# Nanobody side chains at the interface with a Pseudomonas DUF2513 protein

The target is a DUF2513 domain-containing protein from Pseudomonas.

Target sequence: MKRNTEFAVSLLLLLEQVEDAEGLARHQLKELVGQSKHASSLASEELWDALDYHLRLLESAGFVTITPSPEGMAHDDVELTWDGHDYLDVNRPSESFNLNVKWPS

Starting nanobody, numbered sequentially rather than by an antibody scheme: QVQLVESGGGLVQAGGSLRLSCAASGSSVSLDMVGWYRQAPGKQRDFLAVILSKGGTLYADSVKGRFTISRDNAKNTAYLQMNSLKVEDTAVYYCAATDKRTLRLGYWGQGTQVTVSS

Backbone model:
Amino acid sequence: MKRNTEFAVSLLLLLEQVEDAEGLARHQLKELVGQSKHASSLASEELWDALDYHLRLLESAGFVTITPSPEGMAHDDVELTWDGHDYLDVNRPSESFNLNVKWPS
Amino acid sequence: QVQLVESGGGLVQAGGSLRLSCAASGSSVSLDMVGWYRQAPGKQRDFLAVILSKGGTLYADSVKGRFTISRDNAKNTAYLQMNSLKVEDTAVYYCAATDKRTLRLGYWGQGTQVTVSS
Repeated sequence: MKRNTEFAVSLLLLLEQVEDAEGLARHQLKELVGQSKHASSLASEELWDALDYHLRLLESAGFVTITPSPEGMAHDDVELTWDGHDYLDVNRPSESFNLNVKWPS
Repeated sequence: QVQLVESGGGLVQAGGSLRLSCAASGSSVSLDMVGWYRQAPGKQRDFLAVILSKGGTLYADSVKGRFTISRDNAKNTAYLQMNSLKVEDTAVYYCAATDKRTLRLGYWGQGTQVTVSS
């Protein structure tokens, strides 16, 4: 699987923008990023694979921490780190991050 | 079967306020994320806000500072307080929710009309 920088930055932006909580569960990230233009065309399995791949990369880079959940991997808590904030401050896209609704028919 | 029911829509003057409600009817389902969306005629549906089961919130830039999402977990109900309404806010407003058990976006409401007049 190939790194998609726009997808990775979308995950960091979601983690930054959530108010009154420090992070998001994997399943919450999956549902929210799946509404973005970078991921709205992906089927559910493809979206889980892309999410898992990019979260491993972001964790290895030190931009997020992932806290395992006893309820299963979908419930693992993902938090933006100081270095993740620094990365966004330097690499923030000029275009606003937007969620689009992809309704089931 | 679970349905979400939106209520609280209506006609309001520009600058006014409305409070929308989203309640699960006849349900034993436990909701995880609840979101609000809207659709104006001839346009695609736009995301407005989402509230997480633990209370975290996310807003679209276009409504940040004017709209406030909240929830009452005991009543299985979410709310959208809309202040400083503009004519451009005229739309059908929908709520949607993920089911805690399946973790999928599984439920949509039928919509409630909000009309903002000058």

Every structure and effect described here is computed, and none rests on a binding measurement.

## CDR3 and the target's histidines

The first design carries L103R and has lower predicted affinity than the starting nanobody. In the binder's CDR3, Leu103 rests against the target's His27 and His75. Arginine keeps both contacts and reaches target Ala74, while binder Asp32 gains a hydrogen bond to His27. Added contacts thus need not help, and this site may suit a nonpolar side chain better than a charged one. The starting sequence remains the parent, the best design so far, on which each new design is built.

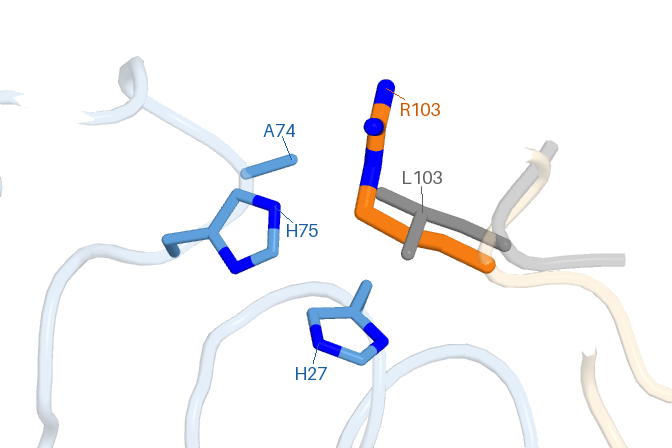
L103R beside target His27, Ala74 and His75, with the old side chain in gray, the new one in orange and target residues in blue. Dashes in these pictures mark polar contacts in a single prediction; a bond that most other predictions lack is treated as absent in the text.

L103N, at the same position, is predicted to weaken binding. The small polar asparagine still meets target His27 but loses His75. Leucine may be preferred because it spans both rings without a polar group that must shed water, and it is retained.

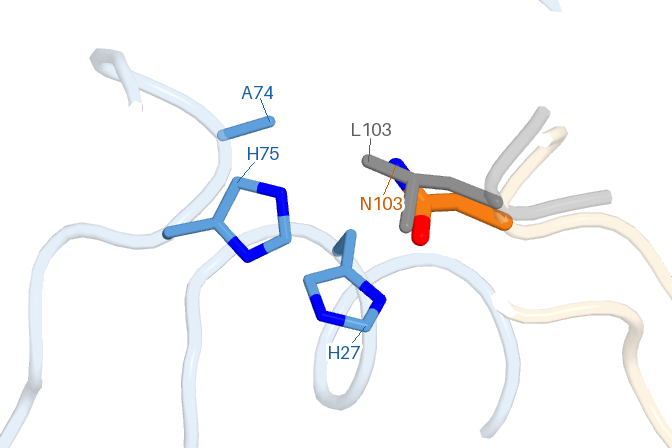
L103N with target His27, Ala74 and His75.

## CDR2 and the target loop around Glu19

With D32L, G56T and Y59G together, the modelled interface deteriorates sharply. In the parent, CDR1 Asp32 grazes target His27 and Gln28, while in CDR2 Gly56 skirts the target loop from Val18 to Ala21 and Tyr59 lies just within reach of Glu19. The variant cannot be placed reliably on the target, so its contacts are unknown and no single swap can be blamed.

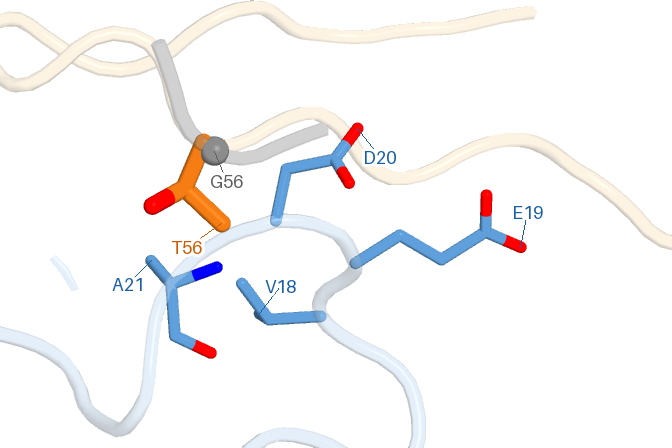
G56T overlaid on the parent's pose, with target Val18, Glu19, Asp20 and Ala21.

The combination of S53R, T57S and A96D is predicted to be very harmful. Beforehand, binder Ser53 brushes target Gln28, Thr57 forms a backbone-to-backbone hydrogen bond with target Glu19, and CDR3 Ala96 sits against target Trp103. Afterwards, no dependable binding mode emerges. A carboxylate pressed against the tryptophan could be costly, but the other swaps may also contribute.

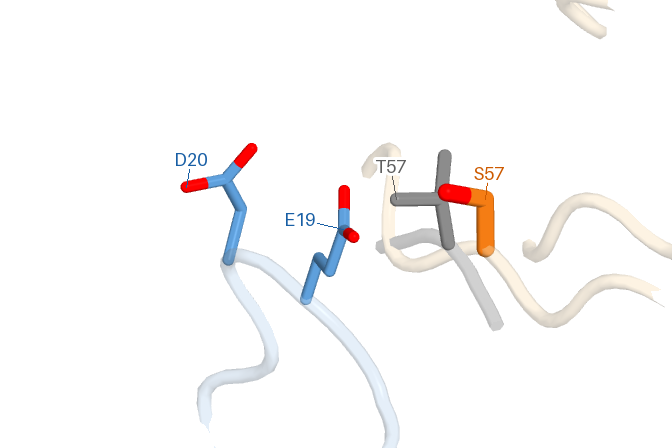
T57S beside target Glu19 and Asp20.

For G56F alone, predicted affinity falls steeply. The glycine's light contact with target Val18 through Ala21 gives way to a complex of uncertain geometry. There may be little room for a side chain here, or CDR2 may need a backbone shape that glycine adopts easily. Either reading also fits the design containing G56T, and Gly56 stays.

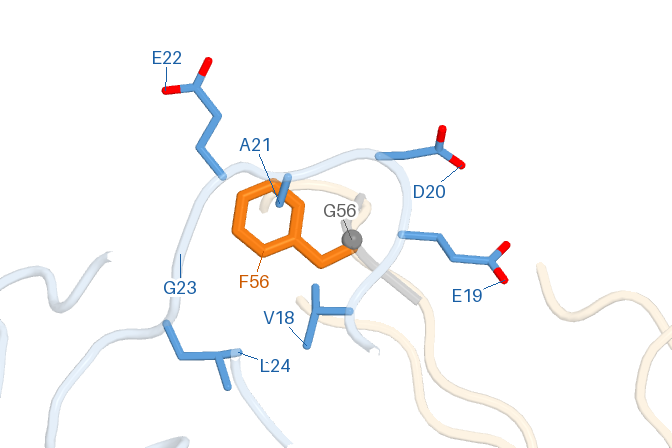
G56F overlaid on the parent's pose, with target residues Val18 through Leu24.

The next design pairs T57K with R101E, and predicted affinity rises. Lys57 preserves the backbone hydrogen bond to target Glu19 and adds a salt bridge to the adjacent Asp20, while binder Tyr59 settles against Glu19. CDR3 position 101 makes no lasting contact as either arginine or glutamate. A positive charge facing this acidic loop is the likelier explanation, although this design does not separate the swaps. Both pass into the new parent.

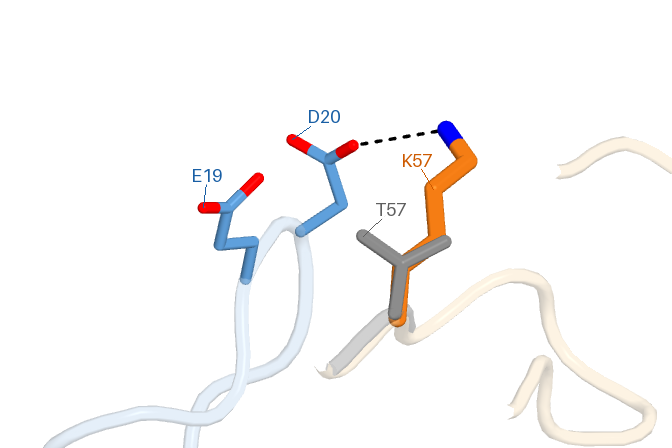
T57K beside target Glu19 and Asp20.

## CDR3 and CDR1 along the target helix at Glu31

Changing consecutive CDR3 residues through L103Q, R104A and L105R is predicted to be harmful. Gln103 keeps contact with target His27 and His75 and hydrogen-bonds to the latter, and binder Leu58 picks up target Val18. However, Ala104 gives up arginine's faint contact with target Glu31 and Ser44, and Arg105 loses the backbone hydrogen bond that Leu105 makes to Glu31. That lost bond or the polarity at position 103 could outweigh the gains. The parent stands.

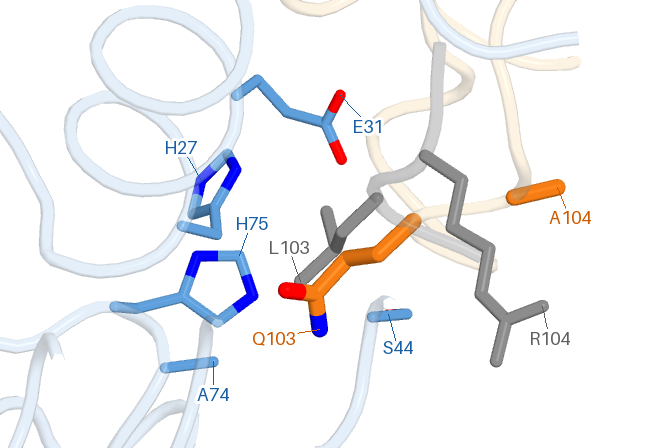
L103Q and R104A with target His27, Glu31, Ser44, Ala74 and His75.

With the single swap R104E, the modelled interface improves. Arginine only skims target Glu31 and Ser44, and glutamate does the same while also approaching target Lys30. These contacts are too light to settle the cause, but replacing a positive charge near that lysine with a negative one plausibly helps. Glu104 is carried forward.

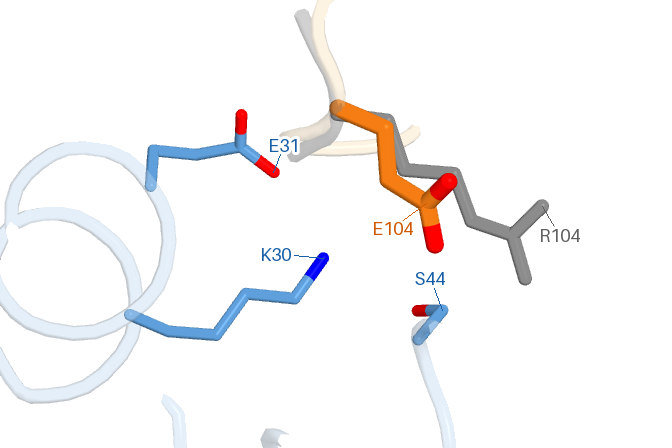
R104E with target Lys30, Glu31 and Ser44.

Together, S28D, M33F and T98E are predicted to strengthen binding. In CDR1, position 28 has no stable contact before or after, and Phe33 lies against target Gln28 and Glu31 as methionine does. In CDR3, Glu98 trades threonine's contact with Glu31 for a glancing one with target His27.

The gains appear in the framework: binder Gln44 meets target Asn100, Asp46 hydrogen-bonds to it, and the Arg45 backbone pairs with that of target Val101, although Trp108 loses target Pro104. The binder may be seated better against this target strand, but no one swap can be credited. This design becomes the parent.

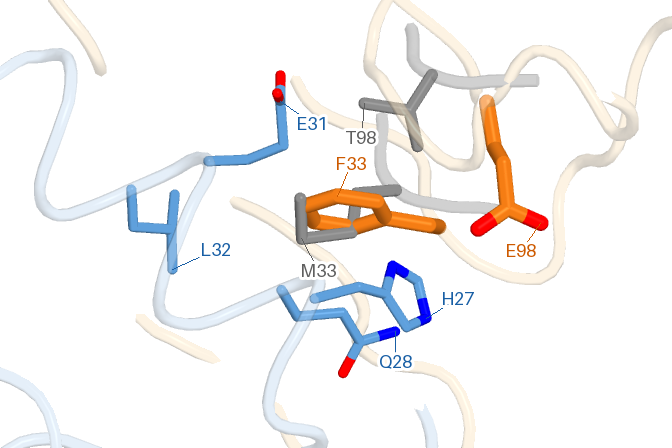
M33F and T98E with target His27, Gln28, Glu31 and Leu32.

## CDR2 positions 57 to 59

Predicted affinity is lower when K54H and K57H are introduced. His54 loses the lysine's marginal contact with target Asp77. His57 keeps the backbone bond to target Glu19 and both touches and hydrogen-bonds to Asp20, but the salt bridge disappears, as does the contact of binder Tyr59 with Glu19. Histidine is mostly uncharged at neutral pH, which may make it a poorer partner for these aspartates. Both lysines stay.

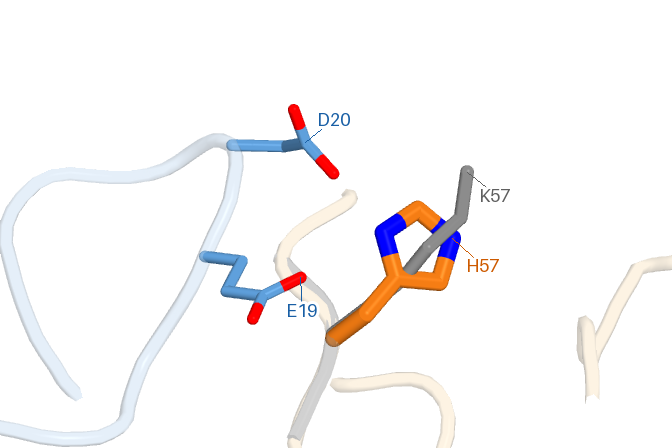
K57H beside target Glu19 and Asp20.

A design with L58N, Y59N and L103I has far lower predicted affinity. In the parent, Leu58 lies against target Leu14 and Gln17, Tyr59 against Glu19, and Leu103 against His27 and His75, with a backbone hydrogen bond to His27. The variant has no trustworthy placement. Losing hydrophobic surface in CDR2 is one possible cause, and the altered branching at position 103 is another.

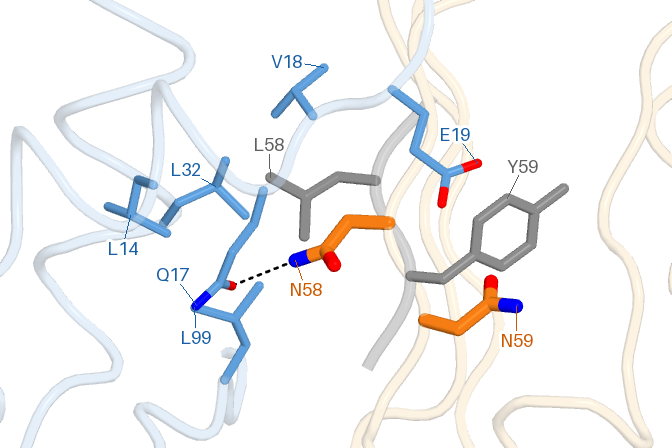
L58N and Y59N with target Leu14, Gln17, Val18, Glu19, Leu32 and Leu99.

K57T and E104R restore two starting residues and are predicted to weaken binding greatly. Thr57 holds the backbone bond to target Glu19 but loses the salt bridge to Asp20. In this parent, Glu104 forms a salt bridge with target Lys30 and a hydrogen bond with Ser44, despite lying against the like-charged Glu31. Arginine exchanges those bonds for a salt bridge to Glu31.

Elsewhere, binder Asp46 and Phe47 lose hydrogen bonds to the target strand, and Tyr59 leaves Glu19. New contacts, including binder Asp61 with target Ser96, evidently do not compensate.

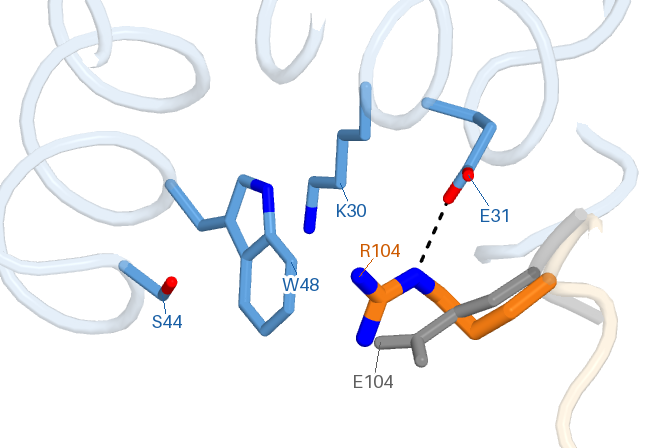
E104R with target Lys30, Glu31, Ser44 and Trp48.

When K57T is made by itself, predicted affinity again falls a long way. The backbone bond to target Glu19 survives, but the Asp20 salt bridge goes, along with the contacts of binder Gln44, Ser53 and Tyr59 with target Asn100, Gln28 and Glu19, respectively. Binder Lys64 gains a salt bridge to Glu19 and Phe33 reaches target Leu32, without making up the loss. This design isolates the value of Lys57, which probably anchors CDR2 by pairing with Asp20. The parent is unchanged.

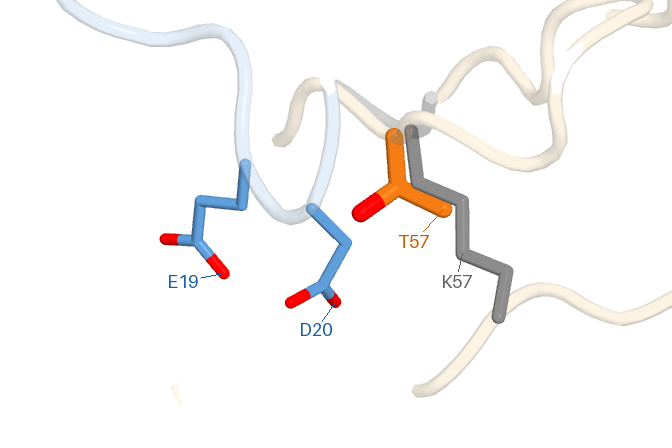
K57T beside target Glu19 and Asp20.

## The CDR1 and CDR2 face

The CDR1 swap D32Q is predicted to be harmful. Aspartate and glutamine both make only slight contact with target Gln28, so the contacts do not explain the difference. Asp32 is kept.

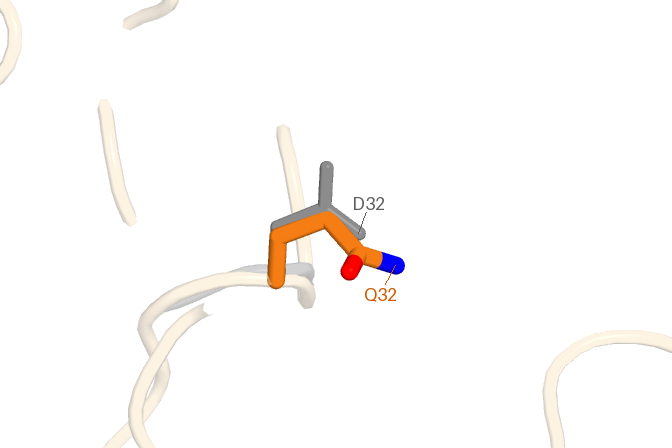
D32Q, with no target residue near enough to be drawn.

Combining L58M, E98L and L105Y makes the modelled interface deteriorate severely. Met58 keeps target Leu14 and Gln17 and adds Val18, while position 98 stays at the edge of target His27. Tyr105 leans on target Glu31 but lacks the parent's backbone hydrogen bond to it. Binder Phe33 gains target Leu32, whereas Gln44 and Asp46 lose target Asn100 and Leu52 loses Val18. The lost hydrogen bonds may matter more than the added packing, though the swaps cannot be told apart.

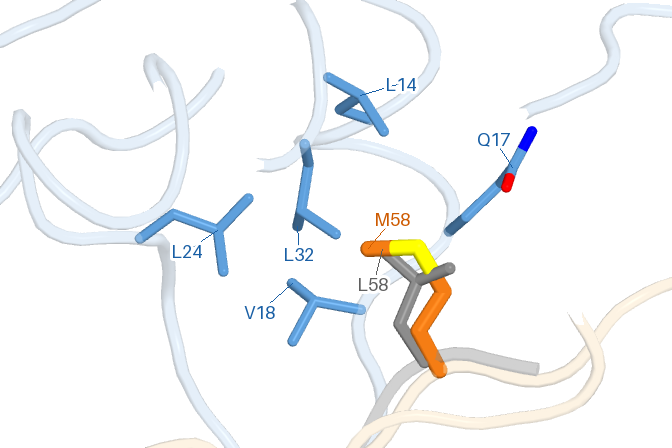
L58M with target Leu14, Gln17, Val18, Leu24 and Leu32.

Y59I on its own gives much lower predicted affinity. Tyrosine lies against target Glu19, which isoleucine hardly reaches. Binder Gln44 also loses target Asn100 and Phe47 its backbone bond to target Leu99, while Lys64 pairs with Glu19 and Phe33 meets target Leu32. Several of these shifts also accompany K57T, suggesting that Lys57 and the broad ring of Tyr59 support the same seating of the binder. Tyr59 remains.

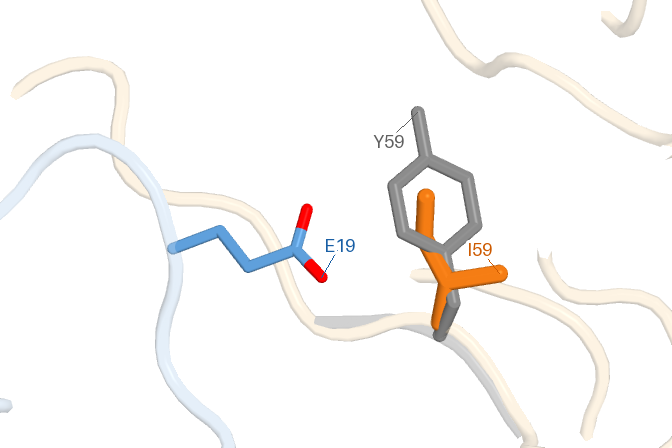
Y59I beside target Glu19.

L58D, Y59H and E98D are jointly predicted to be highly harmful. They replace the binder side chains that cover target Leu14, Gln17 and Glu19, and shorten the one that grazes His27. The resulting complex is too uncertain for contacts to be assigned. As in the design containing L58N, a polar group beside target Leu14 may be unfavorable, but both designs also remove Tyr59, which could itself explain a large loss.

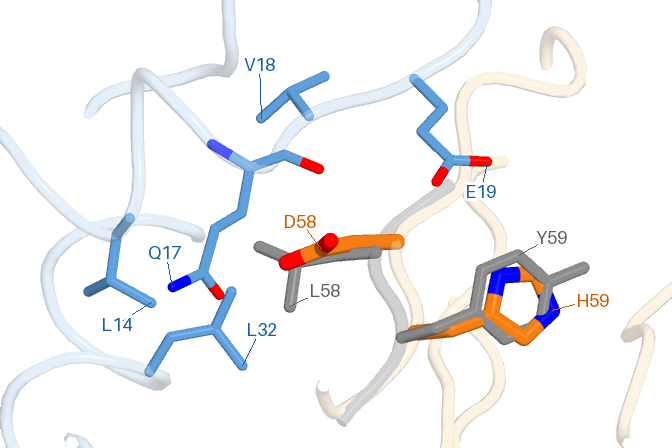
L58D and Y59H overlaid on the parent's pose, with target Leu14, Gln17, Val18, Glu19 and Leu32.

With F33I in CDR1, predicted affinity falls. Isoleucine keeps target Gln28 and Glu31 and adds His27, yet binder Gln44 and Asp46 lose target Asn100, and Arg45 loses its backbone bond to target Val101. These are the same framework contacts that appear in the design introducing M33F, so the aromatic ring may help orient the binder toward the target strand. Phe33 is retained.

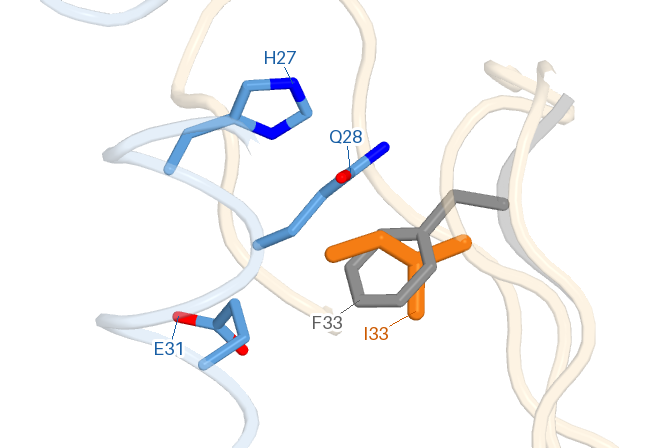
F33I with target His27, Gln28 and Glu31.

## The interface as a whole

The best design overall carries S28D, M33F, T57K, T98E, R101E and R104E. Its predicted affinity is far higher than that of the starting nanobody, and its interface is modelled with confidence.

Final sequence: QVQLVESGGGLVQAGGSLRLSCAASGSDVSLDFVGWYRQAPGKQRDFLAVILSKGGKLYADSVKGRFTISRDNAKNTAYLQMNSLKVEDTAVYYCAAEDKETLELGYWGQGTQVTVSS

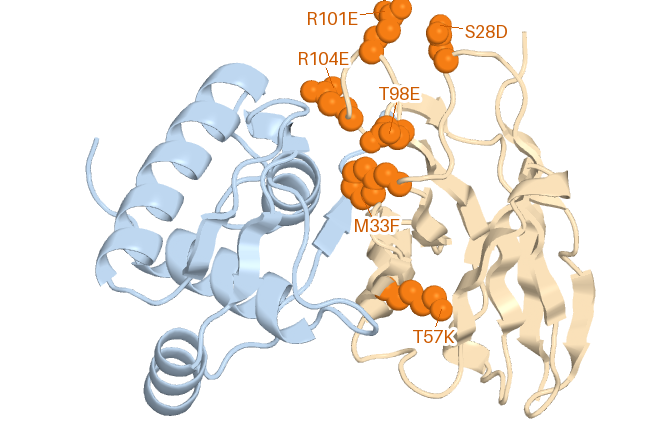
The final complex, with the target in pale blue, the binder in pale orange and side chains that differ from the start as orange spheres.

In CDR2, the predictions favor glycine at position 56, a positively charged lysine at 57 facing target Asp20, and tyrosine at 59 against target Glu19. Leucine at 58 covers target Leu14, though it is only varied alongside other swaps. Along the target helix, they favor an aromatic phenylalanine at binder position 33, a nonpolar leucine at 103 against the histidines, and an acidic glutamate at 104 near target Lys30. Binder Asp32 is preferred to glutamine for unclear reasons, and the separate contributions of Asp28, Glu98 and Glu101 are unknown.

The modelled interface also draws on the framework. Binder residues 44 to 47 run along the target strand from Leu99 to Val101, Tyr37 hydrogen-bonds to target Gln35, and Trp108 rests on target Val101 and Trp103. The predictions argue against bulk at position 56, loss of the charge at 57 or the ring at 33 or 59, and polar or charged side chains at 103. They also disfavor designs that gain local packing while giving up hydrogen bonds to the target strand or from the Leu105 backbone to target Glu31.